Scientist: Our target is NACHT, LRR and PYD domains-containing protein 14-like from Elasmobranchii, possibly just one domain. The site covers a strand near its amino terminus, a helix and the adjoining loops.

The target sequence: MMGSIQTLSLIGIRLTLIDCGVLSRAIDLCDTIKHLNLWGCHIQCEGLQQLGPGLHKYQELRLENNALADSGVKLLAVALRHPDCKIQKLGLRDIGLTDSCTNYLISALGTNKSLTSLDLGENSLTDRSVPALSYLTRMLPSLTWIGLWENEFSRGGENQLKSLQGTRPGLSVSL

The starting minibinder, 63 residues long: MPRAIILSSEPFDEDAARRVADLGYAAVLEEASDGSVTLYIYPADDYDSADVIELVAEILRAQ

Predicted structure:
Amino acid sequence: MMGSIQTLSLIGIRLTLIDCGVLSRAIDLCDTIKHLNLWGCHIQCEGLQQLGPGLHKYQELRLENNALADSGVKLLAVALRHPDCKIQKLGLRDIGLTDSCTNYLISALGTNKSLTSLDLGENSLTDRSVPALSYLTRMLPSLTWIGLWENEFSRGGENQLKSLQGTRPGLSVSL
Amino acid sequence: MPRAIILSSEPFDEDAARRVADLGYAAVLEEASDGSVTLYIYPADDYDSADVIELVAEILRAQ
Repeated sequence: MMGSIQTLSLIGIRLTLIDCGVLSRAIDLCDTIKHLNLWGCHIQCEGLQQLGPGLHKYQELRLENNALADSGVKLLAVALRHPDCKIQKLGLRDIGLTDSCTNYLISALGTNKSLTSLDLGENSLTDRSVPALSYLTRMLPSLTWIGLWENEFSRGGENQLKSLQGTRPGLSVSL
Repeated sequence: MPRAIILSSEPFDEDAARRVADLGYAAVLEEASDGSVTLYIYPADDYDSADVIELVAEILRAQ
């Protein structure tokens, strides 16, 4: 007898807006999925909205290589602020983020106690994000890993971000 | 389901690869040592995403 399905991987499946809605409903009805991998699914912000009511229920959400942009992070911040948010691992590599996304992430700081791993690699963050990222990593109590490689930081910006590892035990900053 | 092959616990070989190519996608269920299950969907070049999502919904309902 097979156990429950807790992980759903649709890597590389091109999903329409309607597909996202049907998928969201199917997941909600079975209520067993804790890990959702949508790497490279051509999902835009509207598709993410269809998944939105249940996003806070996942423990791991992989959204890499989807053109979500900063607007996508705005929607994810809503999920991160949810009082019952379970999200521990959030993957956002190569989704078209600029420095503007950091304001949305900061908005989650007051309530979120679940996030442990945040991958922001392969985006367009610059030294302008360093103060916000420094604040975020200090003030998210459960965060133990943040990925920042392949952004647009100067060497000085990278050195500042790397130094954060010395200020909080158990934090890893990957550049 | 007439448009997909569910490949559970089978080694992926040339026969499985050909079946995936003929059908456009495969659904694979892998059970971890703790009993939890992962559902993977492996696409080929020519598939209908609505069919894939309908299959996923059906599998999730049946568990």

Colleague: Every structure and binding outcome here is a prediction, with no measurement behind it.

Scientist: Does replacing binder isoleucine 53 with asparagine improve binding?

Colleague: No, a large regression is predicted. Ile53, on the binder's second helix, rests against target Leu15, Asp19, Val22 and Leu23. Asparagine hydrogen-bonds to Asp19 but loses both leucines, so it is probably too polar for this patch.

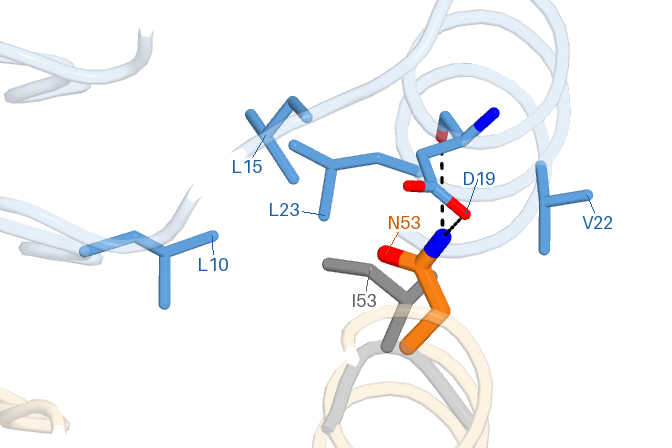
Isoleucine 53 to asparagine, old side chain gray and new orange, with target Leu10, Leu15, Asp19, Val22 and Leu23 in blue. Here and below, any dashes link polar atoms that lie close in one sampled model; the text follows the consensus of the predictions, so the two can differ.

Scientist: With leucine 39 to asparagine and isoleucine 41 to glutamine, is the binder less sticky?

Colleague: Yes, less sticky as modelled. The original residues pair the binder's third strand with the target's backbone and touch target Leu8, Leu10 and Ile13. Neither polar replacement keeps a steady contact, and the binder sits differently.

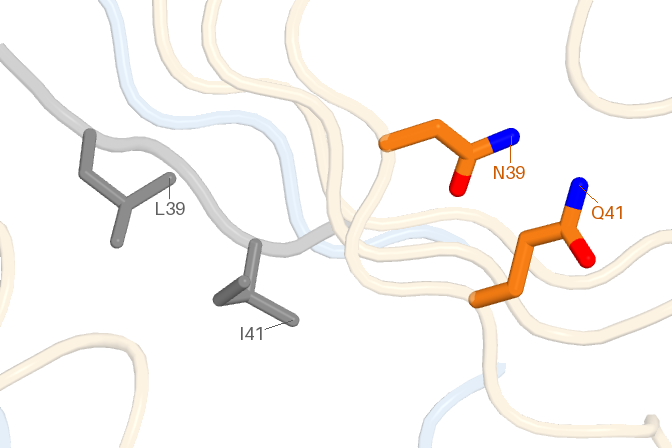
Leucine 39 to asparagine and isoleucine 41 to glutamine, with the old binder overlaid on the new pose.

Scientist: Valine 37 to leucine with tyrosine 47 to glutamate: keep or toss?

Colleague: Toss; predicted binding worsens sharply. Leucine preserves valine's contacts, but glutamate loses tyrosine's packing against target Ile13 and its hydrogen bond to the Arg14 backbone. Binder Ser49 also releases target Asp19. Neither replacement can be blamed alone.

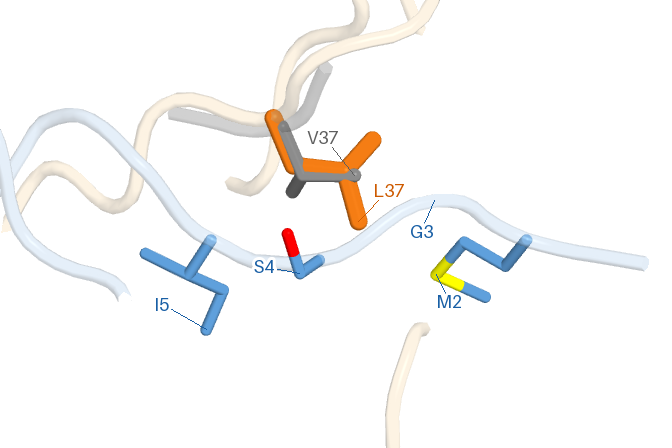
Valine 37 to leucine beside target Met2, Gly3, Ser4 and Ile5.

Scientist: Does leucine 39 to valine gain or lose affinity?

Colleague: Neither; computed affinity is about the same. Valine, a hydrophobic residue suited to strands, keeps the backbone bonds to target Thr7 and Ser9, still touches Leu8 and adds Ile5. The starting design remains the current lead.

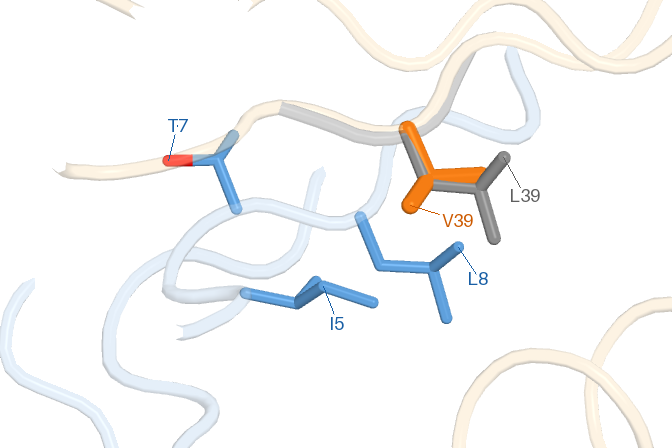
Leucine 39 to valine beside target Ile5, Thr7 and Leu8.

Scientist: Is valine 56 to threonine an improvement?

Colleague: No, a predicted regression. Both touch target Leu8, but threonine brings a hydroxyl to that greasy surface, which may be costly. Contacts from binder Tyr47 to target Ile13 and binder Ile53 to target Leu23 also disappear.

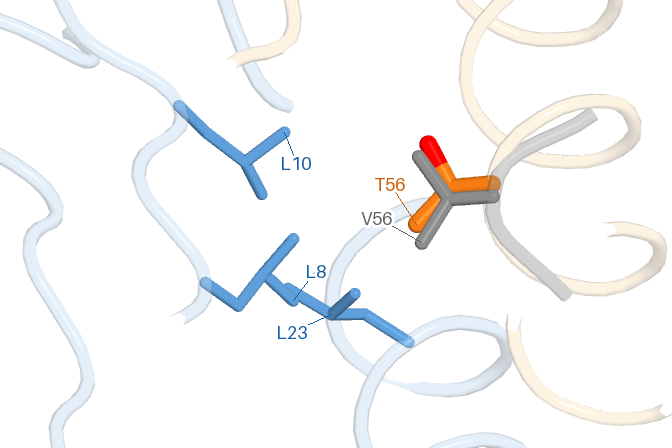
Valine 56 to threonine near target Leu8, Leu10 and Leu23.

Scientist: Do phenylalanine 12 to valine and tyrosine 47 to lysine make it less sticky?

Colleague: No, this mutant is predicted to be stickier and becomes the current lead. Valine only grazes target Met2, and lysine gives up tyrosine's contacts. Meanwhile, binder Leu39, Pro43 and Ser49 gain contacts with target Ile5, Gly12 and Arg14, respectively. These mixed changes don't clearly explain the gain.

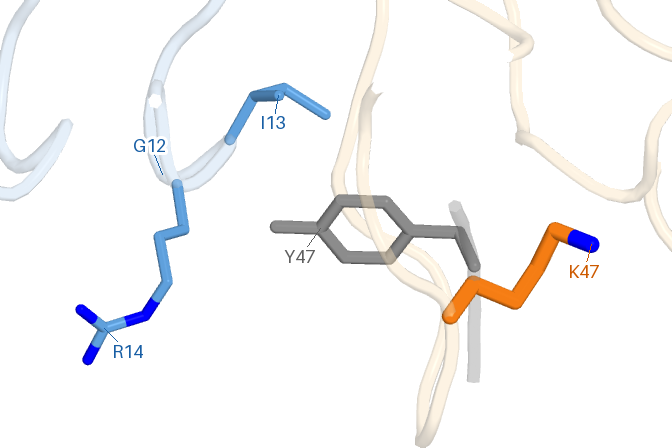
Tyrosine 47 to lysine near target Gly12, Ile13 and Arg14.

Scientist: Keep or toss arginine 3 to lysine with isoleucine 5 to valine?

Colleague: Toss; modelled binding worsens. Both positions lie on the binder's first strand, without lasting target contact before or after, so the interface offers no explanation.

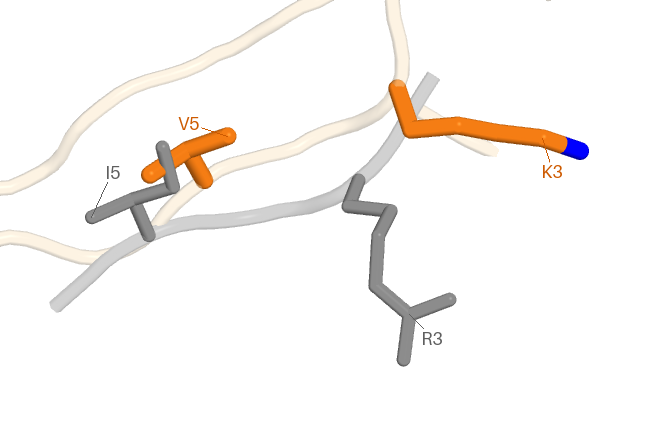
Arginine 3 to lysine and isoleucine 5 to valine on the binder.

Scientist: Does arginine 3 to lysine with serine 9 to threonine gain or lose affinity?

Colleague: It loses predicted affinity. Neither the strand position nor the loop position engages the target, before or after. Lysine is common to both these mutants, but that doesn't establish it as the cause.

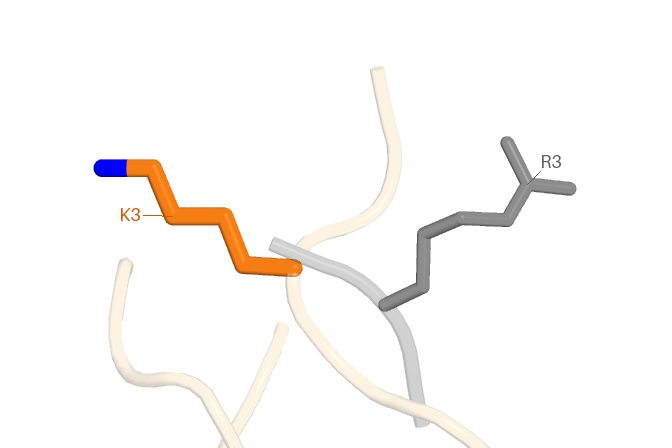
Arginine 3 to lysine on the binder.

Scientist: Does alanine 4 to valine with leucine 7 to lysine improve binding?

Colleague: Yes, an improvement is predicted, making this the current lead. The binder shifts, bringing its first strand against the target's strand. Binder Val4 packs against target Leu10, while binder Lys7 touches target Thr7 and forms backbone hydrogen bonds with it and Gln6. Binder Arg3 and Ile5 extend the pairing to target Ile11 and Ser9, as the third strand sheds contacts. The new pairing plausibly explains the gain, though neither replacement earns sole credit.

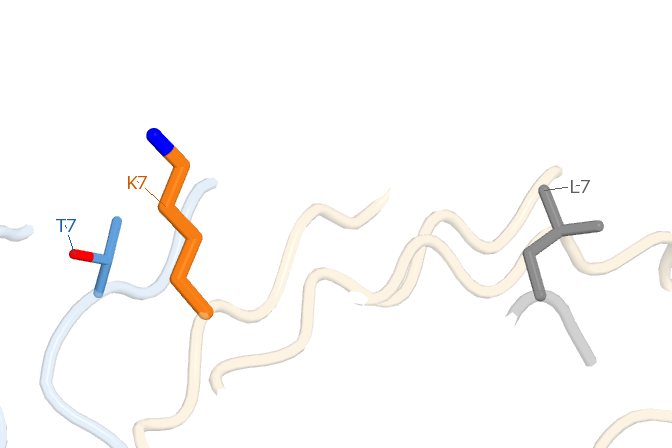
Leucine 7 to lysine beside target Thr7, with the old binder overlaid on the new pose.

Scientist: With arginine 3 to lysine alone, is this lead less sticky?

Colleague: No, about equally sticky by prediction, so arginine stays. Either residue touches target Ile11 and pairs with its backbone, a bond that needs no particular side chain.

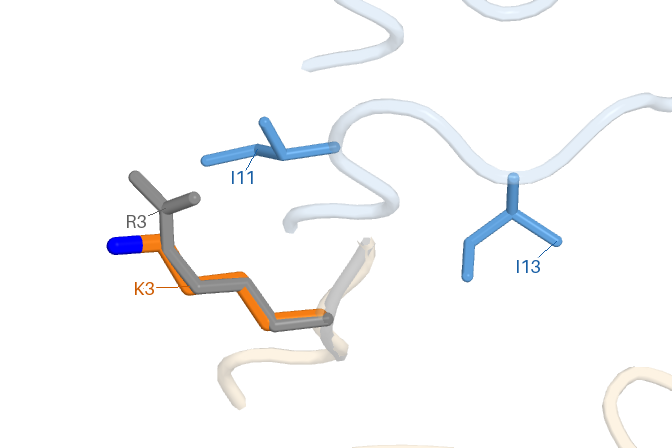
Arginine 3 to lysine beside target Ile11 and Ile13.

Scientist: Isoleucine 6 to serine with glutamate 10 to valine: keep or toss?

Colleague: Toss; computed binding is far worse. Serine loses isoleucine's packing against target Ile5 and Leu8, and binder position 10 trades target Ser4 for Met2. The pose shifts and other first-strand contacts break. Losing a hydrophobic anchor may be responsible, but the two effects aren't separated.

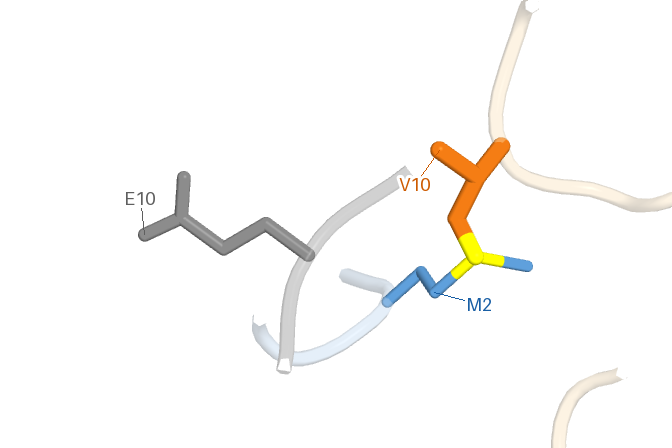
Glutamate 10 to valine beside target Met2, with the old binder overlaid on the new pose.

Scientist: Does affinity rise or fall with methionine 1 to glutamate and lysine 7 to threonine?

Colleague: Neither; expected affinity barely moves, and the current lead stands. Glutamate loses only a glancing contact with target Ile11. Threonine drops the packing against target Thr7 but keeps the backbone bonds, suggesting those matter more.

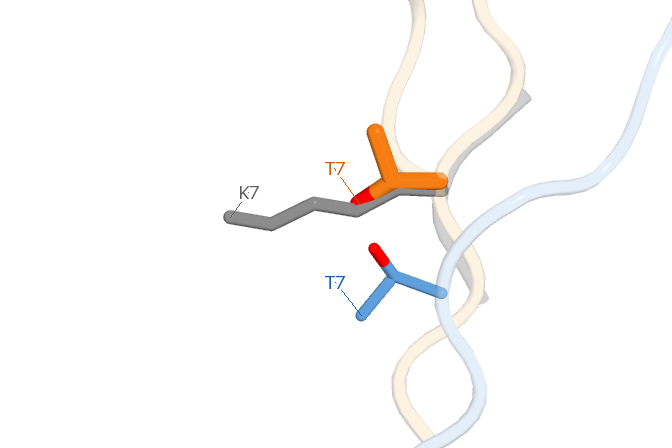
Lysine 7 to threonine beside target Thr7.

Scientist: Is leucine 60 to glutamine an improvement?

Colleague: No, a large predicted regression. From the binder's second helix, leucine reaches target Ile5, Ala26, Ile27 and Cys30. Glutamine keeps only Ile5 and Cys30, and binder Gln63 loses hydrogen bonds to the target's backbone. An amide probably suits this nonpolar pocket poorly.

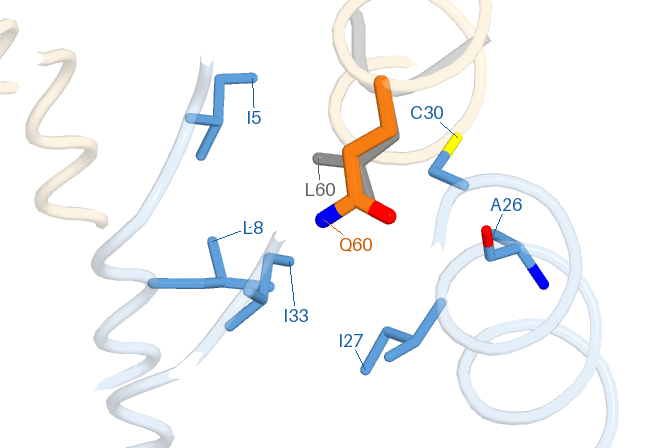
Leucine 60 to glutamine among target Ile5, Leu8, Ala26, Ile27, Cys30 and Ile33.

Scientist: Does lysine 47 to tyrosine make the binder less sticky?

Colleague: No, stickier as modelled, and this becomes the current lead. Lysine has no stable partner, whereas the restored tyrosine lies against target Ile13 and hydrogen-bonds to the Arg14 backbone. Its ring and hydroxyl seem to suit this loop, so the earlier paired gain may have come despite its removal.

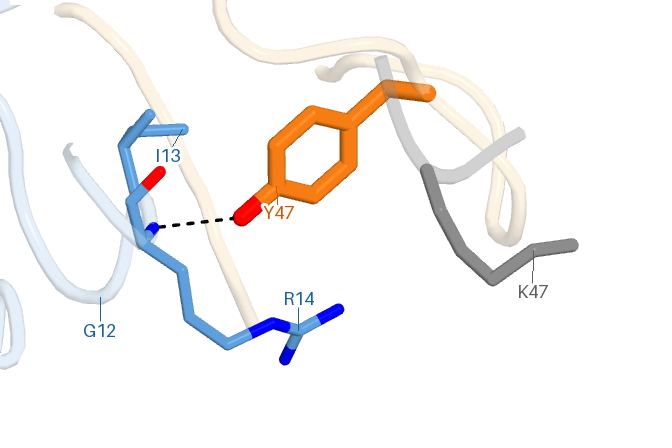
Lysine 47 to tyrosine beside target Gly12, Ile13 and Arg14.

Scientist: Keep or toss proline 2 to glutamate with isoleucine 5 to leucine?

Colleague: Toss; predicted binding falls steeply. Proline's light contact with target Ile11 through Ile13 vanishes, as does isoleucine's pairing with target Ser9. The binder shifts and its Arg3 and Val4 lose contacts. Leucine favors strands less than isoleucine does, though losing proline could also matter.

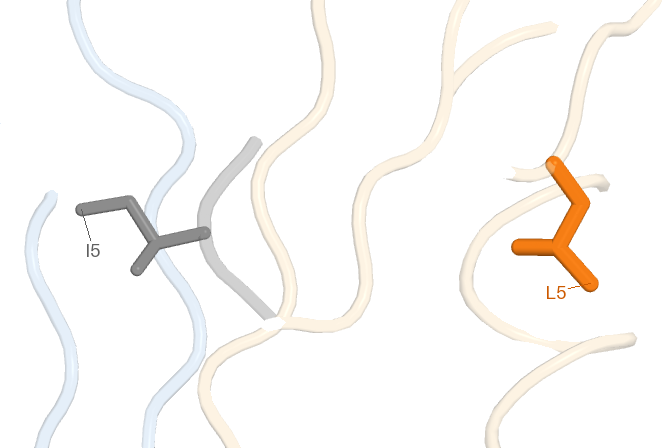
Isoleucine 5 to leucine, with the old binder overlaid on the new pose.

Scientist: Does isoleucine 53 to valine gain or lose affinity?

Colleague: Neither; modelled affinity is essentially unchanged, and isoleucine stays. Valine misses target Leu15 but retains Asp19, Val22 and Leu23. Given the asparagine result, hydrophobic character seems more important here than exact size.

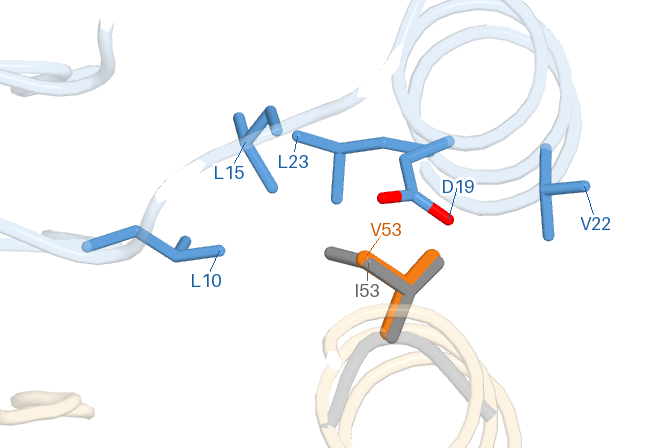
Isoleucine 53 to valine near target Leu10, Leu15, Asp19, Val22 and Leu23.

Scientist: Does isoleucine 6 to phenylalanine with alanine 57 to valine improve binding?

Colleague: No, predicted binding is about level, so neither is kept. Phenylalanine covers target Ile5 and Leu8 as isoleucine does. Valine meets target Ala26 more fully, perhaps offset by neighboring helix residues losing target Leu23 and Ile27.

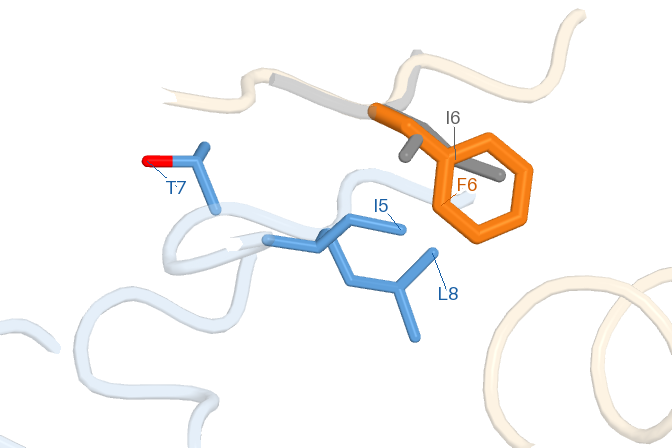
Isoleucine 6 to phenylalanine beside target Ile5, Thr7 and Leu8.

Scientist: Which design comes out best?

Colleague: The one carrying alanine 4 to valine, leucine 7 to lysine and phenylalanine 12 to valine, with Tyr47 restored. It is predicted to bind far better than the start, with a confidently modelled interface.

Its sequence: MPRVIIKSSEPVDEDAARRVADLGYAAVLEEASDGSVTLYIYPADDYDSADVIELVAEILRAQ

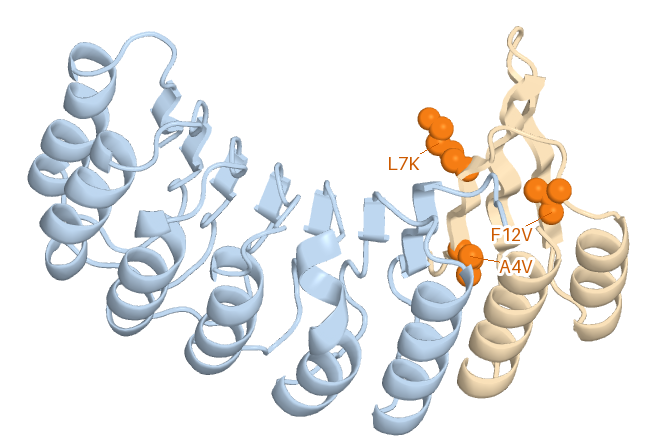
The final complex, target pale blue and binder pale orange, with side chains that differ from the start as orange spheres.

Scientist: What does this target want from a binder?

Colleague: The predictions favor backbone pairing along target Ser4 to Ile11, supplied by binder positions 3, 5, 7 and 9, with some side-chain freedom at 3 and 7. Between them, hydrophobic residues at 4 and 6 cover target Ile5, Leu8, Leu10 and Ile13. On the binder's helix, they favor isoleucine or valine at 53, valine at 56 and leucine at 60. Around that core, binder Tyr47 holds the target's Ile13 and Arg14, while binder Ser49 and Gln63 add hydrogen bonds.

They argue against polar replacements at 53, 56 and 60, even one that gains a hydrogen bond, and against changes that pull the first strand away from the target.